# Substitutions in a nanobody against a PilZ domain-containing protein

The target was a PilZ domain-containing protein from Gammaproteobacteria.

Target sequence: MIDKIKNLRRFFRLPYPKAAEPPLTVNKDTTYRVLEISERGILLAQKSDAPLQIGETLRGNIRFHDQHSEEIEGQVYRLDPRGVIITLSQGISPKYMMQEQIYVRNTFPVFFRYTIRDNFKASH

Starting nanobody, numbered sequentially: EVQLVESGGGLVQAGESLRLSCAASGSTDNIFSMGWYRQPPGKQREGVAAIFDGDLKGYAESVKGRFAISKANAKNTVYLQMNSLRPEDTAVYYCKVLRKKRDYWGQGTQVTVSS

Modelled complex:
């Protein structure tokens, strides 16, 4: 069912190589590793000293490769073995979705070529 | 602003069911999610279940398969059907609504499950 919504939008998820994972800073003191971004969602690595719960509202700033930050707002939708899926009510701009994709493609071309293609097939 | 009224709590035996309700009133446009948290005795408040835009539903692992969240949009009301209740489900249950970047909380309803 989530695939219907994704297909209607025709939007890809952008996974990051570990060296390029942007930080999401919440409440000035808490930083989560961002593993993947999309227009309507993000995947965060679990953080054992600041765990997240279903329905929890998360507001913070994601800092991109060029040091620009965008404010996001979302809620914990699901806890997965890979991490925490956040559904965004205030998401990442289309501009930065594209610029981050270009950055990953240009800086990590082997990662981009093999991971983005496989990620689209595995997306829900 | 949003006012939340919870109901349906009470004392039940293990294995029984309860249905909690939370009615939202006031300024209820632009509600992005509605859900339930609980605070067991001596423990921190924890998320139980939430319903998001597009009828997406999330559940804590401890309640998956036993609890079901639903929403009556015409009444701005969210429900939590709690089946196969266990003593560890004993808690004060709180309704939460996210609207226009602000969280609203109910006053809580007690659920007590005896063995």
């Amino acid at each position: 069912m989530i695939d219907k919504i994704k297909n209607l939008r025709r939007f890809f998820r952008l996974p990051y190589p570990k060296a390029a994972e942007p930080p999401l800073t919440v409440n000035k003191d808490t930083t989560y590793r961002v593993l993947e971004i999309s227009e309507r969602g993000i995947l965060l690595a679990q953080k054992s000293d600041a765990p997240l719960q279903i329905g929890e509202t998360l507001r913070g700033n994601i800092r991109f490769h060029d040091q620009h930050s965008e404010e996001i707002e979302g809620q914990v939708y699901r806890l997965d073995p890979r991490g925490v899926i956040i559904t965004l009510s205030q998401g990442i701009s289309p501009k930065y979705m594209m610029q981050e994709q270009i950055y990953v493609r240009n800086t990590f071309p082997v990662f981009f070529r093999y991971t983005i293609r496989d990620n689209f097939k595995a997306s829900h | 602003e949003v006012q939340l009224v919870e109901s349906g709590g009470g004392l039940v035996q293990a294995g029984e069911s309860l249905r909690l309700s939370c009615a939202a009133s006031g300024s209820t446009d632009n509600i992005f999610s509605m859900g339930w948290y609980r605070q067991p005795p001596g423990k921190q408040r924890e998320g139980v279940a939430a319903i998001f835009d597009g009828d997406l539903k999330g559940y804590a692992e401890s309640v998956k398969g036993r609890f079901a969240i639903s929403k009556a949009n015409a009444k701005n009301t969210v429900y939590l059907q709690m089946n196969s209740l266990r003593p560890e489900d004993t808690a004060v249950y709180y309704c939460k609504v996210l609207r226009k970047k602000r969280d609203y909380w109910g006053q809580g309803t007690q659920v007590t499950v005896s063995s």

None of these binders was made or assayed, so every structure and outcome here is a prediction.

## Trial 1: F32→S, S33→T

We begin in CDR1, where F32→S with S33→T was predicted to be deleterious. Binder F32 had packed against target S89, and binder S33 had hydrogen-bonded to target Q75. The variant could not be placed reliably, perhaps because it lost a ring or gained a crowding methyl group. The starting design remained the reference.

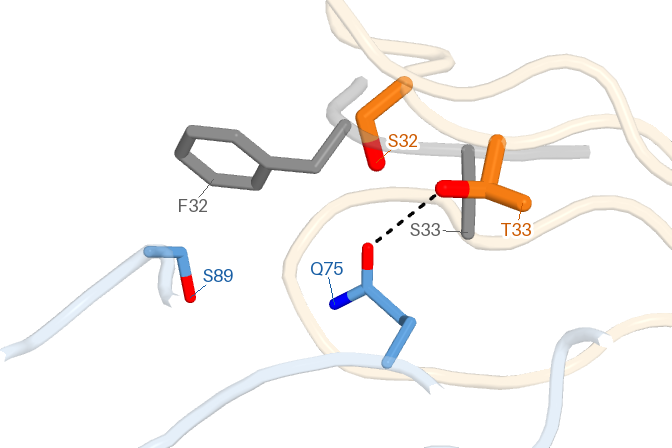
S33→T and F32→S near target Q75 and S89, with old side chains gray, new ones orange and target residues blue. Here and below, any dashes link polar atoms that lie close in one sampled model; the discussion ignores those that don't recur across predictions.

## Trial 2: Y59→L, K101→R

Y59→L in CDR2 and K101→R in CDR3 were together favored by the calculation. Binder position 59 only grazed target I54, before and after. The new arginine kept lysine's backbone hydrogen bond to target R59 and its packing on E73, but lost the bond to Q90. Meanwhile, binder L98 gained packing on target E73, a possible source of the improvement. Both substitutions entered the reference.

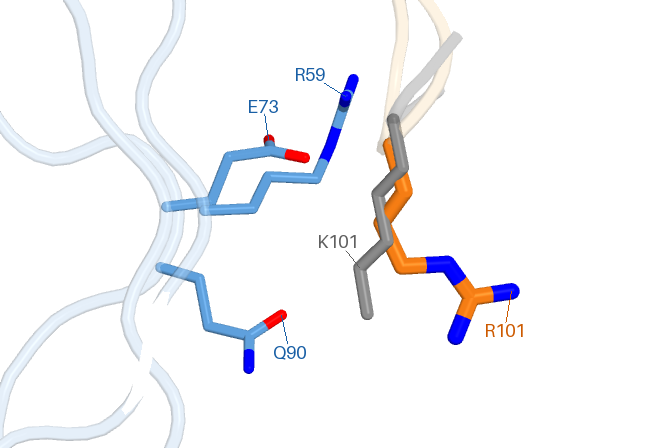
K101→R with target R59, E73 and Q90.

## Trial 3: K57→L, L98→F, R101→S

With K57→L, L98→F and R101→S, the nanobody was far more likely to bind, by the model. Binder position 57 stayed marginal, beside target Y77. F98 covered target T57, E73 and Q75 as leucine had, but with a broader, flatter face. S101 kept the backbone bond to target R59 and hydrogen-bonded to E73 instead of packing on it.

Elsewhere, the binder's framework residue Y37 gained a bond to the target's I54 backbone, while binder K96 and D103 lost theirs to target T57. The ring and hydroxyl may have fitted this strand surface better, though neither was tried alone. All three substitutions were carried forward.

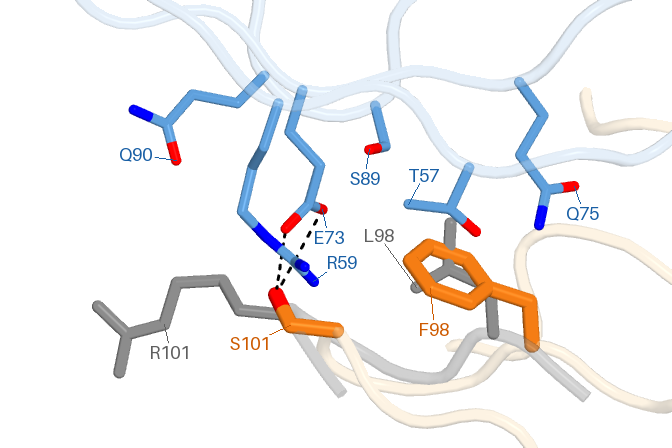
L98→F and R101→S with target T57, R59, E73 and Q75.

## Trial 4: F52→I, D103→I

The calculation strongly disfavored F52→I with D103→I. Binder F52, in CDR2, had spread across target G55, Q75, V76, Y77 and T87, whereas binder D103 was peripheral. No dependable complex emerged, plausibly because a branched side chain could not replace that wide ring. The reference stood.

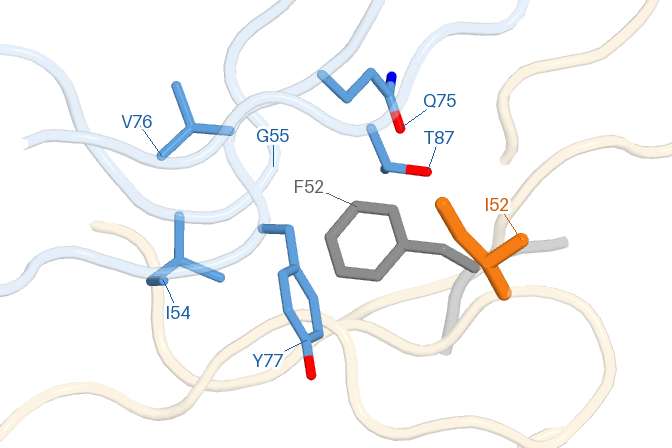
F52→I laid onto the reference pose, near target G55, Q75, V76, Y77 and T87.

## Trial 5: D53→I, D55→G, G58→S

The CDR2 combination D53→I, D55→G and G58→S was predicted to be neutral. Binder position 53 lost its salt bridge to target R40, and position 55 had no lasting contact either way. Binder S58 packed on target Y77 and bonded to its backbone, but binder F52 lost packing on target G55 and V76. Gains and losses may have cancelled, and nothing was carried forward.

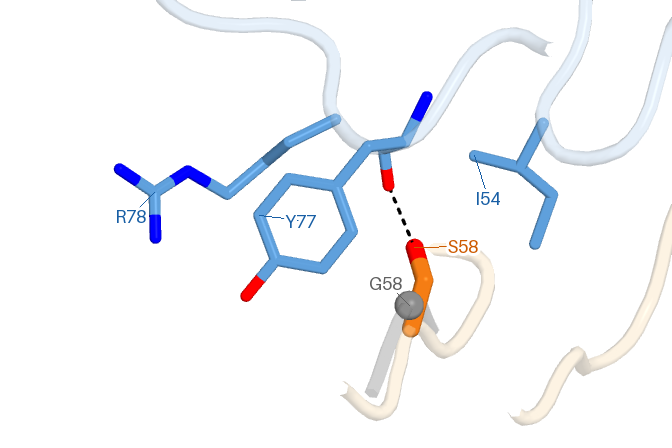
G58→S with target I54, Y77 and R78.

## Trial 6: D55→Q, L59→M

Pairing D55→Q with L59→M was predicted to destabilize the complex greatly. Binder D55 had made no persistent contact, and binder L59 had only brushed target I54. Those contacts do not explain why the variant's placement became uncertain. The reference was kept.

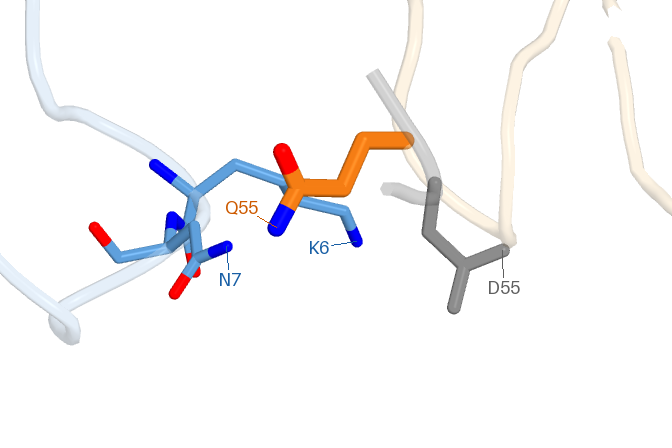
D55→Q laid onto the reference pose, near target K6 and N7.

## Trial 7: S33→H, D55→Y

S33→H with D55→Y was far inferior by the score, and was dropped. The model settled on no binding mode. Histidine may have been too bulky where binder S33 had bonded to target Q75, although the tyrosine, at a position without regular contact, could also have contributed.

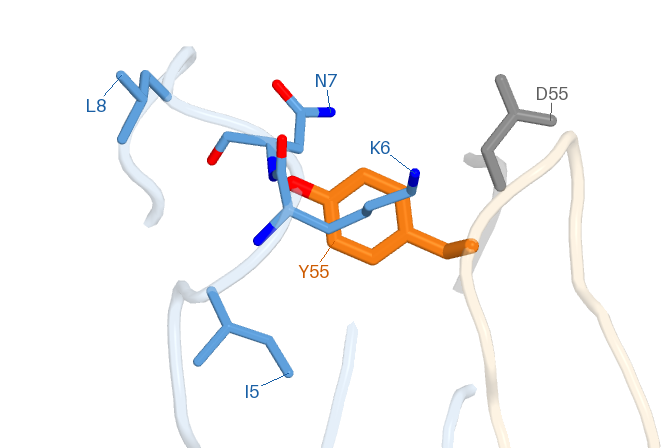
D55→Y laid onto the reference pose, near target I5, K6, N7 and L8.

## Trial 8: L57→K, F98→L, S101→K

Restoring three starting residues through L57→K, F98→L and S101→K was predicted to be highly deleterious. Binder K57 remained marginal, L98 touched the same residues as the ring, and K101 exchanged serine's bond to target E73 for packing there and a bond to Q90.

Binder K96 and D103 regained bonds to target T57, and D103 formed a salt bridge with target R59. Against that, binder Y37 lost its bond to target I54, and binder D53 its bridge to target R40. Notice that the added polar contacts did not rescue this design. The reference held.

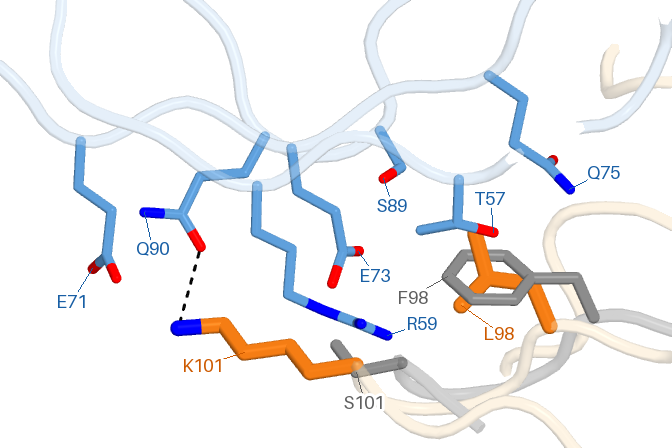
F98→L and S101→K with target T57, R59, E73, Q75 and Q90.

## Trial 9: A50→M, G54→A, F98→A

A50→M, G54→A and F98→A made the nanobody much less likely to bind, by the model, and were discarded. Binder A50 had skimmed target I54, and binder G54 had no stable partner. Alanine at 98 removed the ring covering target T57, E73 and Q75, a plausible but unisolated reason why no credible complex formed.

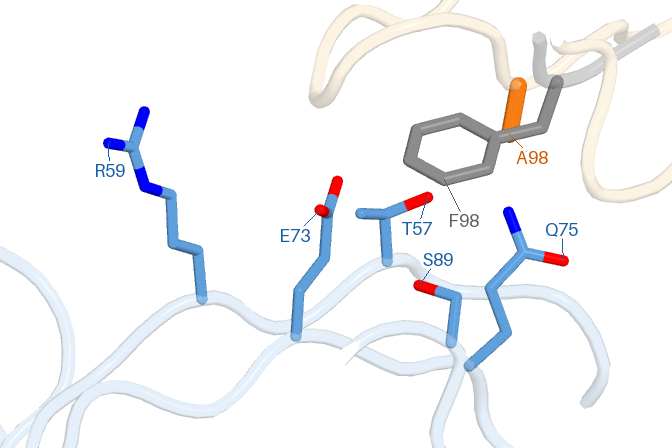
F98→A with target T57, E73 and Q75.

## Trial 10: S33→D, A50→S, L56→K

The set S33→D, A50→S and L56→K was heavily disfavored by the calculation, leaving the reference in place. Charges replaced both the binder's hydroxyl at target Q75 and its leucine against target Y77, while position 50 turned polar beside target I54. The variant docked inconclusively, perhaps because charged groups are costly to shield from water.

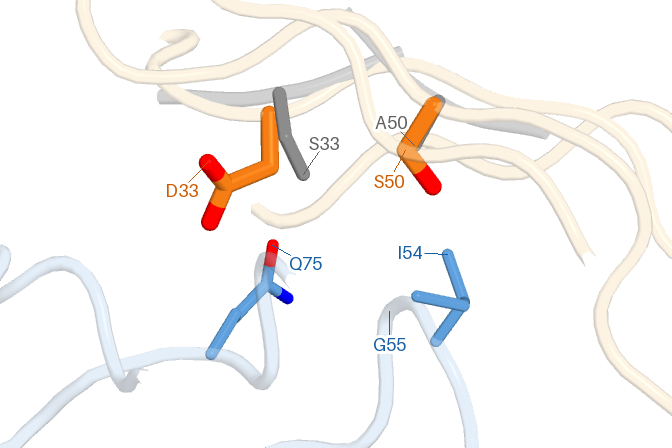
S33→D and A50→S laid onto the reference pose, near target I54, G55 and Q75.

## Trial 11: L57→P, F98→K

For L57→P with F98→K, the prediction was a large destabilization of the complex. Proline could have distorted CDR2 near target Y77, and flexible lysine may have covered target T57, E73 and Q75 poorly, despite the glutamate's opposite charge. No reliable geometry was found, and neither substitution was kept.

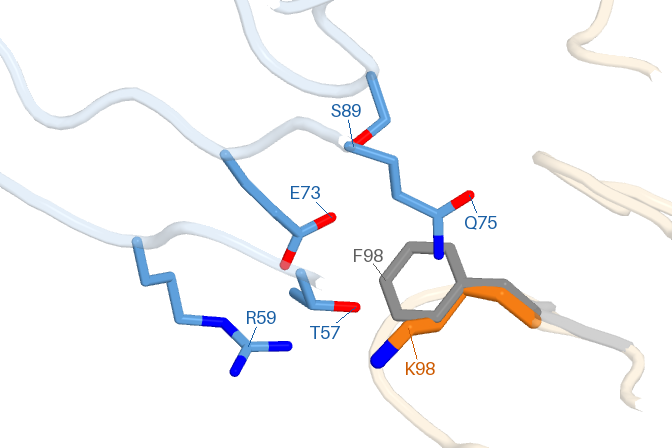
F98→K laid onto the reference pose, near target T57, E73 and Q75.

## Trial 12: F32→K, G54→F, K96→Q

F32→K, G54→F and K96→Q were far inferior by the score and were set aside. In the reference, binder F32 lay against target Q75, T87, L88 and S89, and binder K96, in CDR3, bonded to the target's G55 backbone. Disturbing either, or adding bulk at binder position 54, might explain why the variant had no well-defined position.

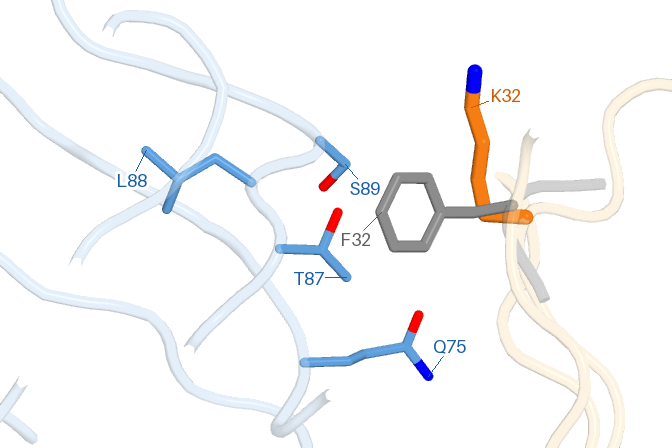
F32→K with target Q75, T87, L88 and S89.

## Trial 13: F52→Y, D53→Q

The model judged F52→Y with D53→Q much less likely to bind, so the reference stayed. Binder Y52 still packed on target Q75, Y77 and T87, but met G55 and V76 through hydrogen bonds to their backbone. The binder also lost its salt bridge to target R40 and its Y37 bond to target I54. Since the bridge had vanished without net cost in trial 5, the added hydroxyl was the likelier cause.

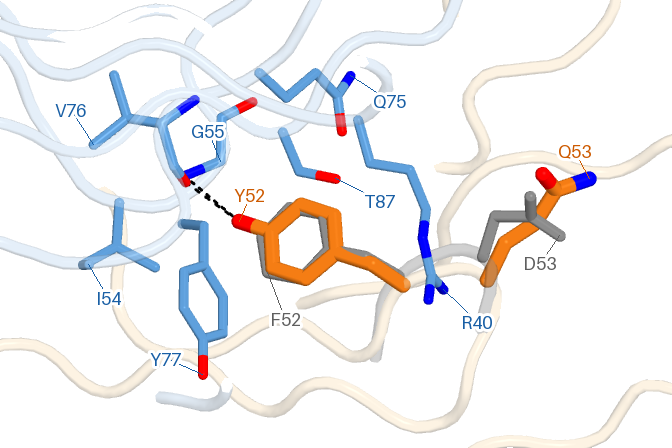
F52→Y and D53→Q with target R40, G55, Q75, V76, Y77 and T87.

## Trial 14: F98→L, S101→K

F98→L with S101→K was predicted to be severely deleterious and was not adopted. Without the binder's ring on target T57, E73 and Q75 and its hydroxyl at E73, the model could not position it convincingly. Unlike trial 8, this variant retained binder L57, which suggests that the CDR3 pair mattered in its own right.

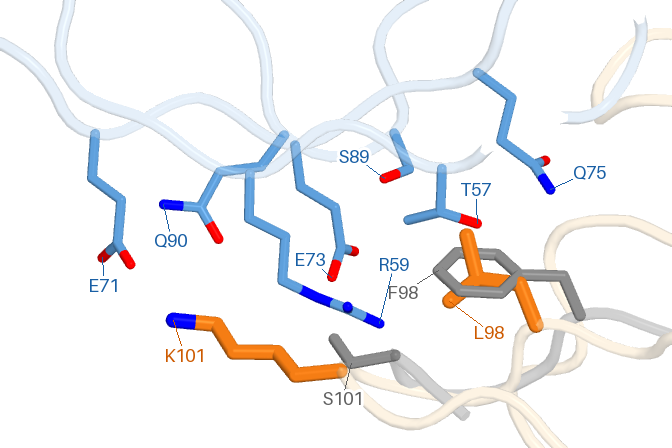
F98→L and S101→K with target T57, R59, E73, Q75 and Q90.

## Trial 15: G54→Q, L56→R, L59→N

The calculation disfavored G54→Q, L56→R and L59→N, and the reference was unchanged. Binder Q54 bonded to target R40, binder D103 regained its bond to target T57, and binder N59 stayed marginal. Binder R56 kept the packing on target Y77 and bonded to T87, but brought positive charge close to R40. That repulsion may have outweighed the new bonds.

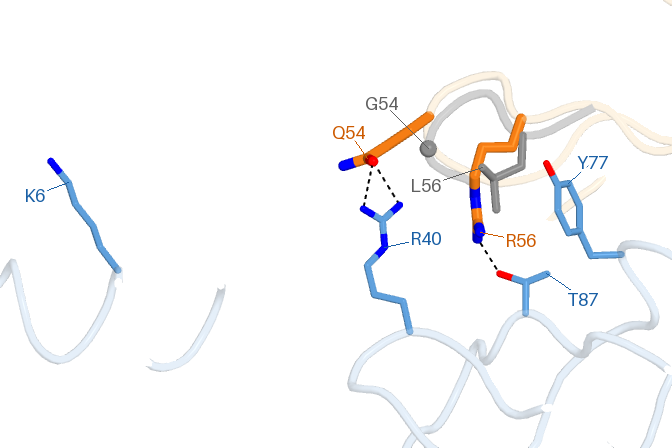
L56→R and G54→Q with target K6, R40, Y77 and T87.

## Trial 16: D53→M, L59→Y

D53→M with L59→Y was predicted to stabilize the complex. Binder M53 gave up the salt bridge to target R40 without finding a lasting partner, and the restored Y59 only grazed target I54. The contacts do not account for the gain. Both substitutions entered the reference.

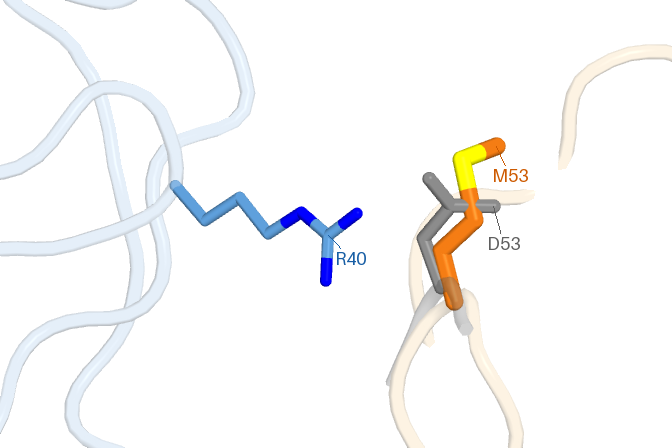
D53→M with target R40.

## What this target wants from a binder

The design from trial 16 was the best overall, far superior to the start by the score, with a confidently modelled interface. Its net substitutions were D53→M, K57→L, L98→F and K101→S.

Final nanobody: EVQLVESGGGLVQAGESLRLSCAASGSTDNIFSMGWYRQPPGKQREGVAAIFMGDLLGYAESVKGRFAISKANAKNTVYLQMNSLRPEDTAVYYCKVFRKSRDYWGQGTQVTVSS

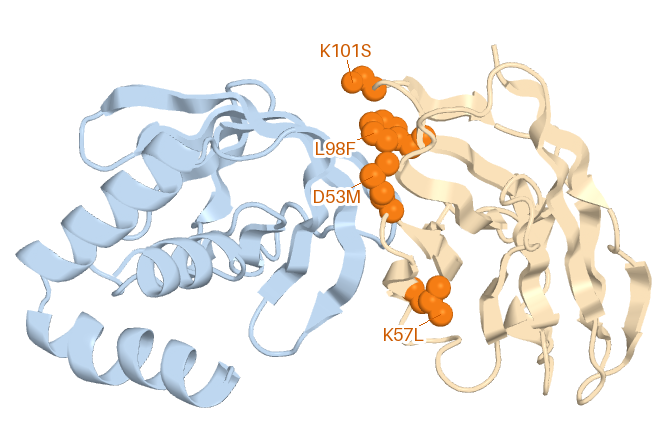
The whole final complex, with the target pale blue, the binder pale orange and side chains that differ from the start as orange spheres.

The predictions favored three binder phenylalanines around target Q75, with F32 reaching T87 to S89, F52 spanning G55, V76, Y77 and T87, and F98 covering T57 and E73. They favored small hydroxyl side chains in binder S33, at target Q75, and binder S101, at target E73, along with nonpolar binder L56 against target Y77. Binder Y37, G47 and K96, all retained from the start, supplied hydrogen bonds along target Q53 to E56.

The calculations argued against replacing those rings, even with tyrosine at binder position 52, against larger or charged residues at 33, and against positive charge at 56. Extra hydrogen bonds did not guarantee improvement, and the salt bridge to target R40 appeared dispensable. Because substitutions always came in groups, each single-position preference remains an inference.